# Fitting a minibinder to a charge-rimmed patch on VapC

This site on ribonuclease VapC from Methanotrichaceae posed a mixed chemical problem. Phenylalanine, leucine and isoleucine side chains lay among lysines, arginines, acidic residues and a glycine loop, so a binder had to cover greasy surface without stranding the polar groups around it.

All structures and binding outcomes here were predicted from a computer model of the interface, not measured.

Target sequence: MIVLDTSALIDLFRGGEEVKGVIGGDVTTTIINYYEIFVGIRRYRSKTEEKFFRRFFSDIRILDFNLTAAERSSEIMARLMDLGISINAFDILISGIAVASGGETLMTKDRDFLSIAKVTELNIKVY

Starting binder, 87 residues: SERERLIRIVREFLEKLKEGGEEDIERFKELFDEAFDVLVESPAFDLGALISFLQGGDALSEAREGNVSEAIQEAKKRIAEALKELS

Structure prediction before any mutation:
Amino acid sequence: MIVLDTSALIDLFRGGEEVKGVIGGDVTTTIINYYEIFVGIRRYRSKTEEKFFRRFFSDIRILDFNLTAAERSSEIMARLMDLGISINAFDILISGIAVASGGETLMTKDRDFLSIAKVTELNIKVY
Amino acid sequence: SERERLIRIVREFLEKLKEGGEEDIERFKELFDEAFDVLVESPAFDLGALISFLQGGDALSEAREGNVSEAIQEAKKRIAEALKELS
Repeated sequence: MIVLDTSALIDLFRGGEEVKGVIGGDVTTTIINYYEIFVGIRRYRSKTEEKFFRRFFSDIRILDFNLTAAERSSEIMARLMDLGISINAFDILISGIAVASGGETLMTKDRDFLSIAKVTELNIKVY
Repeated sequence: SERERLIRIVREFLEKLKEGGEEDIERFKELFDEAFDVLVESPAFDLGALISFLQGGDALSEAREGNVSEAIQEAKKRIAEALKELS
């Protein structure tokens, strides 16, 4: 199961070949990524982007932030704090959701996830 | 069938891109929007093909003075990919 981060979702809309190549497989995203996409849609009011993402999110599974995800996220955050690493809280929540849901790979263009890879078994593909 | 109808919509749009030129860019954007509104709502239209079709429209929407011909060529490429993915 591949989990798409917000940067990968935006890349898909913009014509990114690498992320498009995985769409035929077992692909998901998280409720946090849904939130981030729709913040942008509501601010910039792109009708085409909204129609695309509404269709896209109806076709794939959106992973929830449940109690197990909260537990995994708190473990990741604590490990990063023990290492003195400061990371965007949403990136930590996204990673916790992916781990809790049995995600194998997180695809992202955000290099900050490489620090999260140090404290989790999630395969993080930065491209 | 509905799938065949959707394929016909994509093929007809590609033919218009092939037949036209730089002066048609605004018409191509309008034709894209009309087709996209049908395709995006149609579950019979594959998600991969929809993404390729959308990428064609994005190329048209990013066209600026000095690169309109390149934008149309990119659009043709992406729309042709959408047709291939439906085959």

Each candidate carried one change to the binder and was compared with the parent sequence, meaning the best design up to that point.

## 1. p.Phe36Leu

Binder Phe36, in helix 2, rested against target Thr48 and Phe52. On this prediction, p.Phe36Leu would make binding weaker, and it was not kept. The complex could not be modelled reliably, so lost aromatic packing was only a plausible explanation.

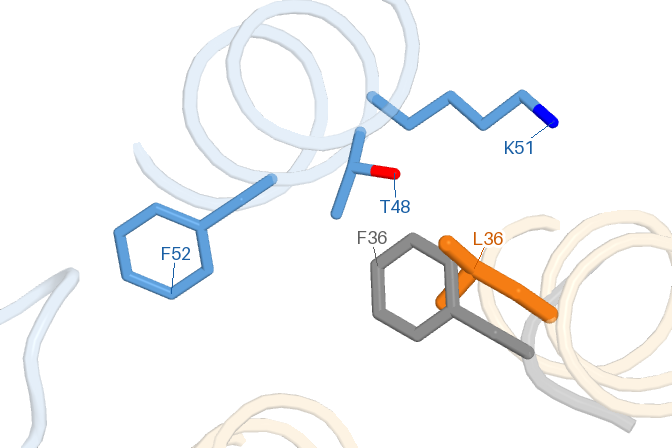
The p.Phe36Leu change, with the old side chain gray, the new one orange, and target Thr48, Lys51 and Phe52 blue. Each close-up shows one of several predicted models, with close polar atoms joined by dashes; some don't hold up in repeat predictions, and the text doesn't count them.

## 2. p.Val40Leu

Binder Val40, also in helix 2, touched target Lys51 and Arg55, and its backbone hydrogen-bonded to that arginine. The p.Val40Leu variant was predicted to bind far less strongly and was dropped. No trustworthy binding geometry emerged, though the longer leucine may have lacked room.

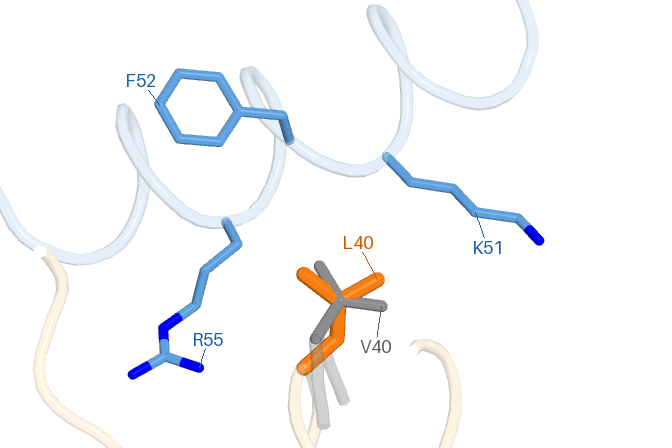
The p.Val40Leu change beside target Lys51, Phe52 and Arg55.

## 3. p.Asp58Tyr

Binder Asp58, in helix 3, formed a salt bridge with target Arg14. The takeaway for p.Asp58Tyr was that predicted binding improved, making this the parent sequence.

Tyrosine lay against target Phe13 and Arg14, while binder Arg78 gained a hydrogen bond to the target's Gly15 backbone and lost its close approach to target Lys20. Covering a ring and an arginine side chain was probably worth more than an ion pair competing with water.

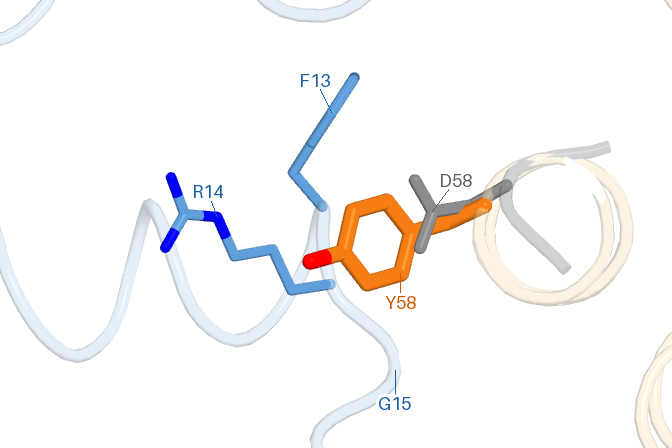
The p.Asp58Tyr change with target Phe13, Arg14 and Gly15.

## 4. p.Leu50Trp

Binder Leu50, in helix 3, leaned on target Arg55. As a result of p.Leu50Trp, computed affinity fell sharply, so leucine stayed.

Tryptophan reached target Phe52, Arg55 and Phe56 and hydrogen-bonded to target Asp59. However, binder Phe36 left target Thr48 and Phe52, and binder Val40 left target Lys51. The bulky indole apparently won its contacts by displacing helix 2.

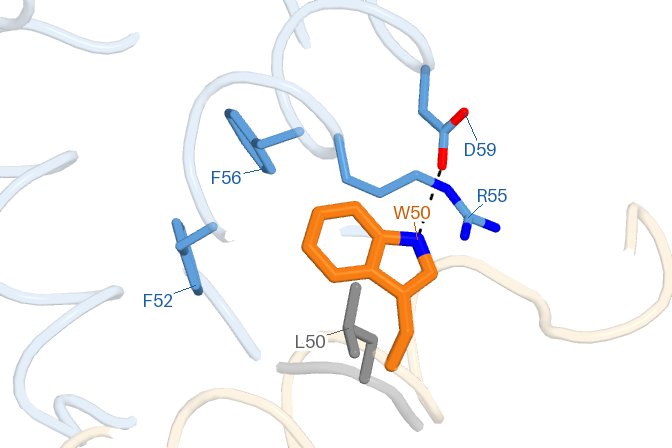
The p.Leu50Trp change among target Phe52, Arg55, Phe56 and Asp59.

## 5. p.Leu47Glu

Binder Leu47, in helix 3, covered target Ile23 and Phe56. In the model, p.Leu47Glu impaired binding and was set aside. Glutamate gave up those contacts and sat against target Asp59, probably adding charge repulsion to the loss of hydrophobic burial.

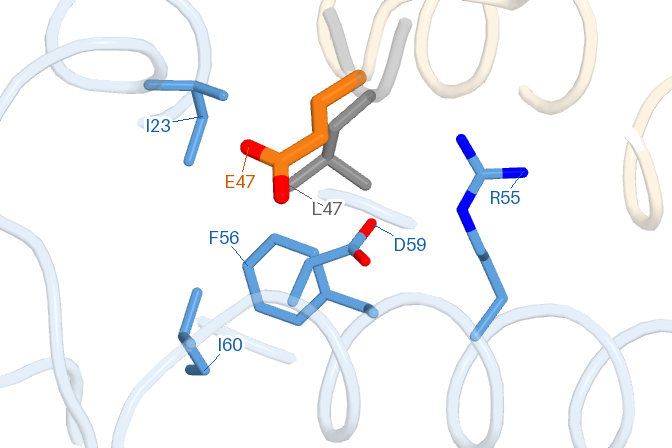
The p.Leu47Glu change near target Ile23, Phe56 and Asp59.

## 6. p.Phe45Ile

Binder Phe45, in the loop before helix 3, hydrogen-bonded to target Arg55 through its backbone. On this prediction, p.Phe45Ile would make binding stronger, and it was carried forward.

The backbone bond persisted. Binder Leu47 gained contact with target Asp59, while binder Arg78 lost its bond to target Gly15. These shifts did not clearly explain the gain.

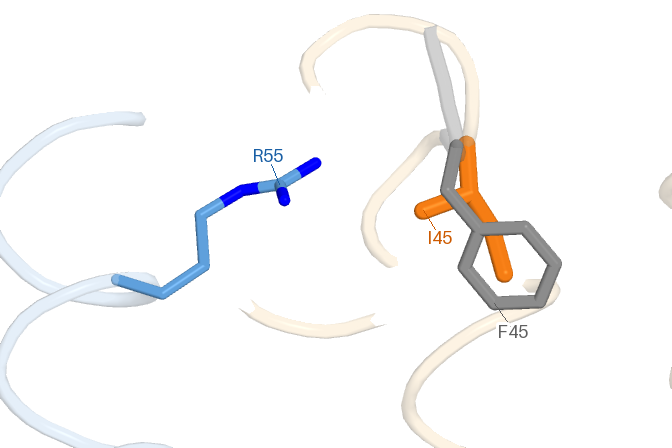
The p.Phe45Ile change beside target Arg55.

## 7. p.Leu54Ala

Binder Leu54, in helix 3, contacted target Phe13 and Phe52. The p.Leu54Ala variant was predicted to bind far more strongly and became the parent sequence.

Alanine touched only target Phe52, but packing spread elsewhere: binder Phe32, Leu47 and Ile51 picked up target Thr48, Ile23 and Phe56, respectively. Removing bulk may have let the helices settle closer, outweighing a lost salt bridge between binder Glu85 and target Lys20.

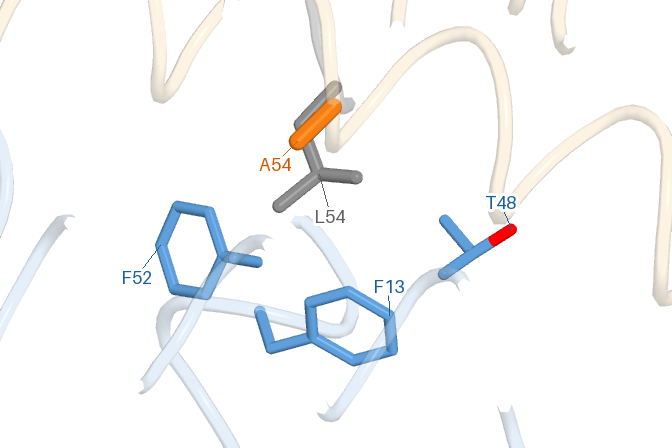
The p.Leu54Ala change with target Phe13, Thr48 and Phe52.

## 8. p.Ile45Ala

Ile45, in the binder loop, engaged target Arg55 through its main chain. The takeaway for p.Ile45Ala was that modelled binding held about steady, and isoleucine was retained. Alanine made the same hydrogen bond, suggesting that this position needed no large side chain, consistent with phenylalanine's poorer showing.

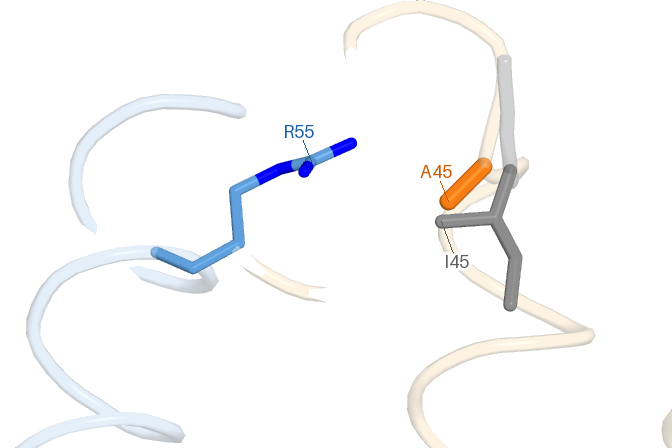
The p.Ile45Ala change next to target Arg55.

## 9. p.Gln55Arg

Binder Gln55, in helix 3, touched target Gly15 and hydrogen-bonded to the target's Lys20 and its Leu12 and Gly16 backbone. With p.Gln55Arg, predicted affinity decreased, so glutamine remained.

Arginine kept the backbone bonds but merely lay against target Lys20. Glutamine's amide can accept a hydrogen bond from lysine, whereas arginine cannot and brings a like charge, which probably explained the cost.

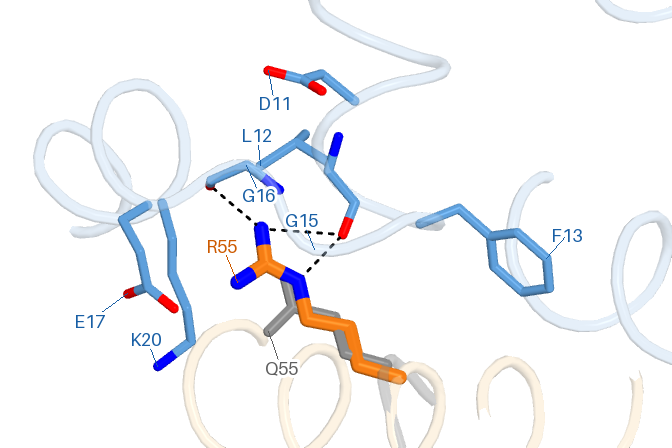
The p.Gln55Arg change with target Leu12, Gly15, Gly16 and Lys20.

## 10. p.Arg78Glu

In the parent sequence, binder Arg78 of helix 4 touched target Gly15, bonded to its backbone and paired with target Glu17, despite the nearby positive charge of target Lys20. By the prediction, p.Arg78Glu impaired binding, and it was discarded.

Glutamate formed a salt bridge with target Lys20 instead. That apparently could not repay the lost arginine contacts and reduced packing by binder Leu47 and Ile51.

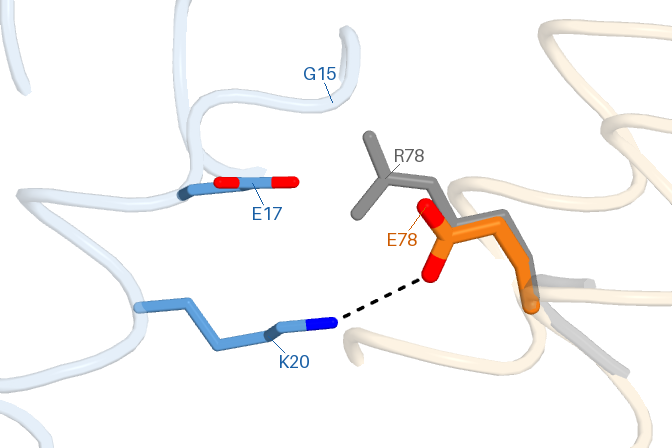
The p.Arg78Glu change near target Gly15, Glu17 and Lys20.

## 11. p.Arg78Thr

Threonine next replaced the same binder arginine, the partner of target Gly15 and Glu17. On this prediction, p.Arg78Thr would make binding weaker, so arginine stayed.

Threonine made no lasting target contact. Both replacements removed the like-charge pairing with target Lys20, suggesting that arginine's reach and bonding outweighed that repulsion.

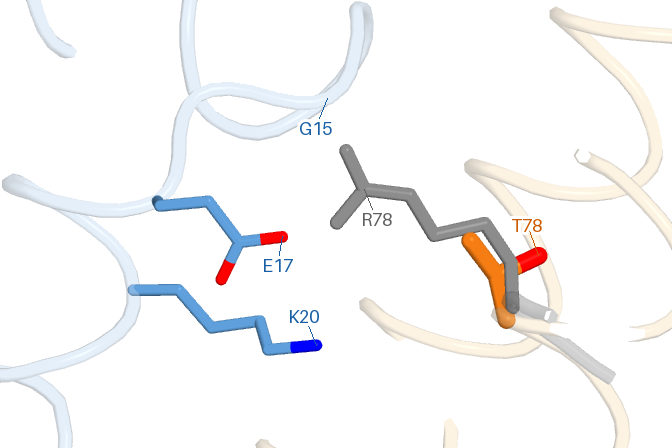
The p.Arg78Thr change with target Gly15, Glu17 and Lys20.

## 12. p.Phe36Tyr

This change added a hydroxyl to binder Phe36, the helix 2 ring against target Thr48 and Phe52. The p.Phe36Tyr variant was expected to bind less strongly and was not adopted.

Tyrosine still touched target Thr48 but exchanged packing against target Phe52 for a bond to its backbone. Together with the leucine result, this suggested a preference for a plain aromatic ring.

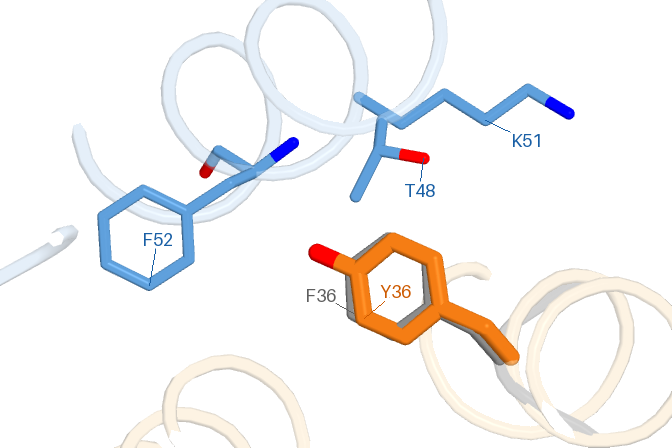
The p.Phe36Tyr change beside target Thr48, Lys51 and Phe52.

## 13. p.Leu47Ser

Binder Leu47 by now lay against target Ile23, Phe56 and Asp59. The takeaway for p.Leu47Ser was that computed binding deteriorated, leaving the parent sequence unchanged.

Serine only hydrogen-bonded to target Asp59, and binder Gln55 lost its bonds to target Gly16 and Lys20. A small polar group seemed a poor substitute for hydrophobic cover.

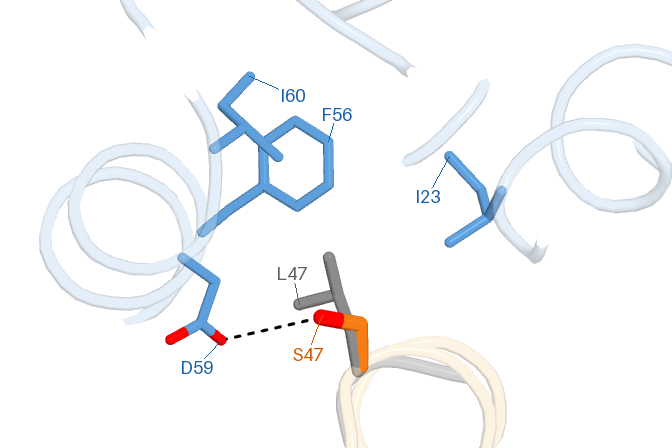
The p.Leu47Ser change near target Ile23, Phe56 and Asp59.

## 14. p.Ile51Leu

Binder Ile51, in helix 3, nestled among target Leu12, Lys20, Ile23, Phe52 and Phe56. As a result of p.Ile51Leu, predicted affinity dropped steeply, and isoleucine was kept.

Leucine missed target Ile23 and Phe56, and binder Leu47 and Ala54 also lost packing. Because leucine and isoleucine are isomers, the position of the branch probably decided the fit.

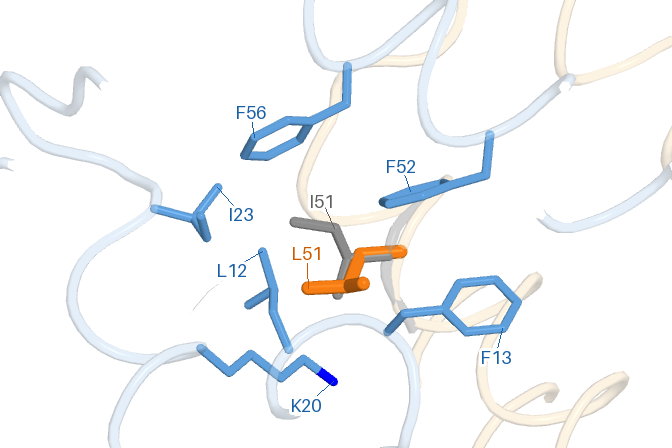
The p.Ile51Leu change among target Leu12, Lys20, Ile23, Phe52 and Phe56.

## 15. p.Leu47Tyr

Here an aromatic ring replaced binder Leu47 opposite target Ile23, Phe56 and Asp59. In the model, p.Leu47Tyr greatly impaired binding and was rejected.

Tyrosine hydrogen-bonded to target Asp59 but lost target Phe56, while binder Ile45 and Gln55 both lost hydrogen bonds. The ring may have shifted the binder. All the replacements tried here lost target Phe56, pointing to leucine's nonpolar shape as the better match.

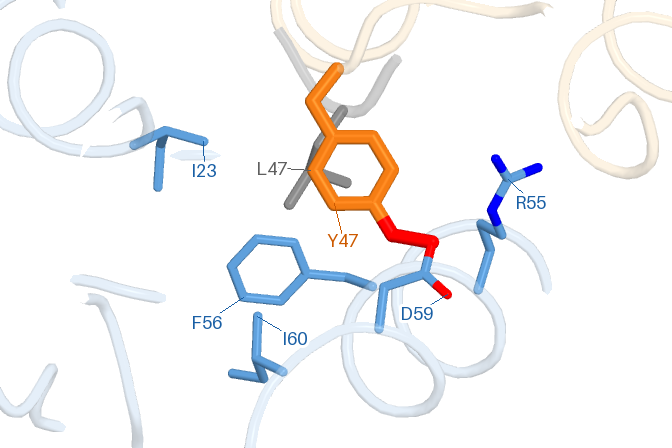
The p.Leu47Tyr change with target Ile23, Arg55, Phe56 and Asp59.

## 16. p.Lys29Arg

Binder Lys29, in helix 2, had no persistent target contact. On this prediction, p.Lys29Arg would leave binding about the same, so lysine remained. Arginine found no partner either, and a charge-preserving swap away from the interface presumably mattered little.

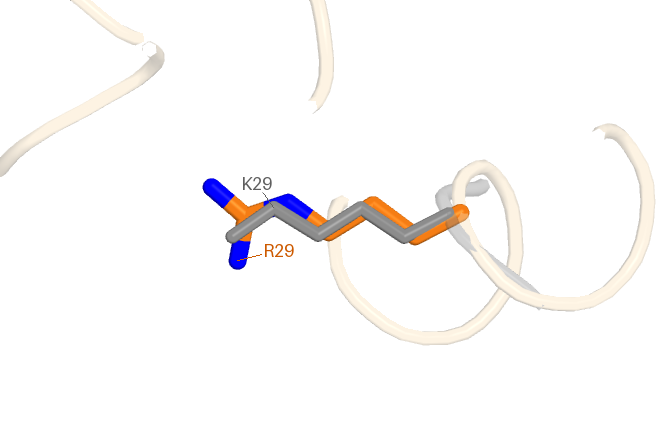
The p.Lys29Arg change, with no target residue near enough to draw.

## 17. p.Glu85Gln

Binder Glu85, in helix 4, only grazed target Lys20. The p.Glu85Gln variant was predicted to bind about as strongly and was not carried forward. Glutamine's contact was equally marginal, and with the salt bridge already gone, the charge probably contributed little.

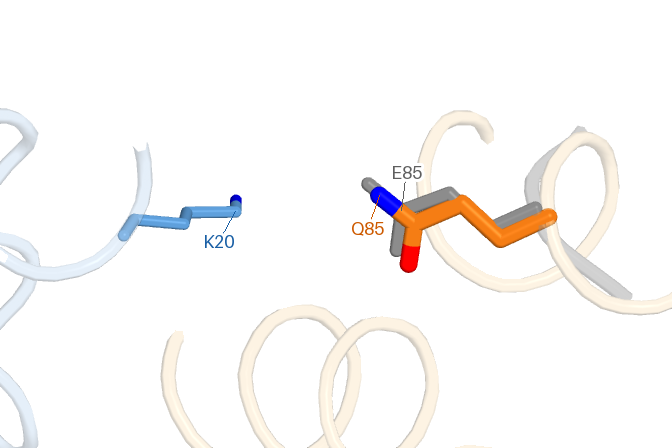
The p.Glu85Gln change beside target Lys20.

## The best design and what the predictions favored

The best design was candidate 7, p.Phe45Ile/p.Leu54Ala/p.Asp58Tyr. It had a confidently modelled interface and was predicted to bind far more strongly than the starting binder.

Final sequence: SERERLIRIVREFLEKLKEGGEEDIERFKELFDEAFDVLVESPAIDLGALISFAQGGYALSEAREGNVSEAIQEAKKRIAEALKELS

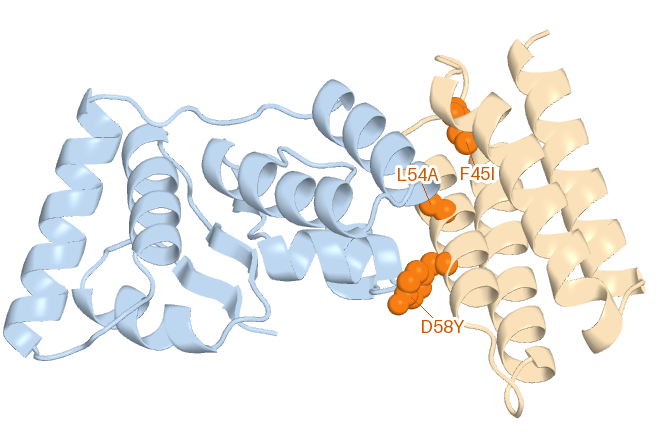
The whole final complex, with the target pale blue, the binder pale orange and the side chains that differ from the start as orange spheres.

The predictions favored a closely fitted hydrophobic face on binder helix 3. Ile51 and Leu47 covered target Ile23 and Phe56, small binder Ala54 faced target Phe52, and aromatic binder Tyr58 lay over target Phe13 and Arg14. Binder Phe36, Val40 and Leu50 supported this face with a plain ring and modest aliphatic side chains.

At the rim, they favored binder Gln55, able to donate and accept hydrogen bonds, and binder Arg78, long enough to reach target Gly15 and Glu17. Target Arg55 was hydrogen-bonded by binder backbone, with isoleucine or alanine serving about equally at binder position 45.

On the binder, the predictions argued against extra bulk at positions 40, 50 and 54, polar or charged groups at 47, and altered branching at 51. Above all, they disfavored gaining a hydrogen bond or salt bridge at the expense of the surrounding hydrophobic fit.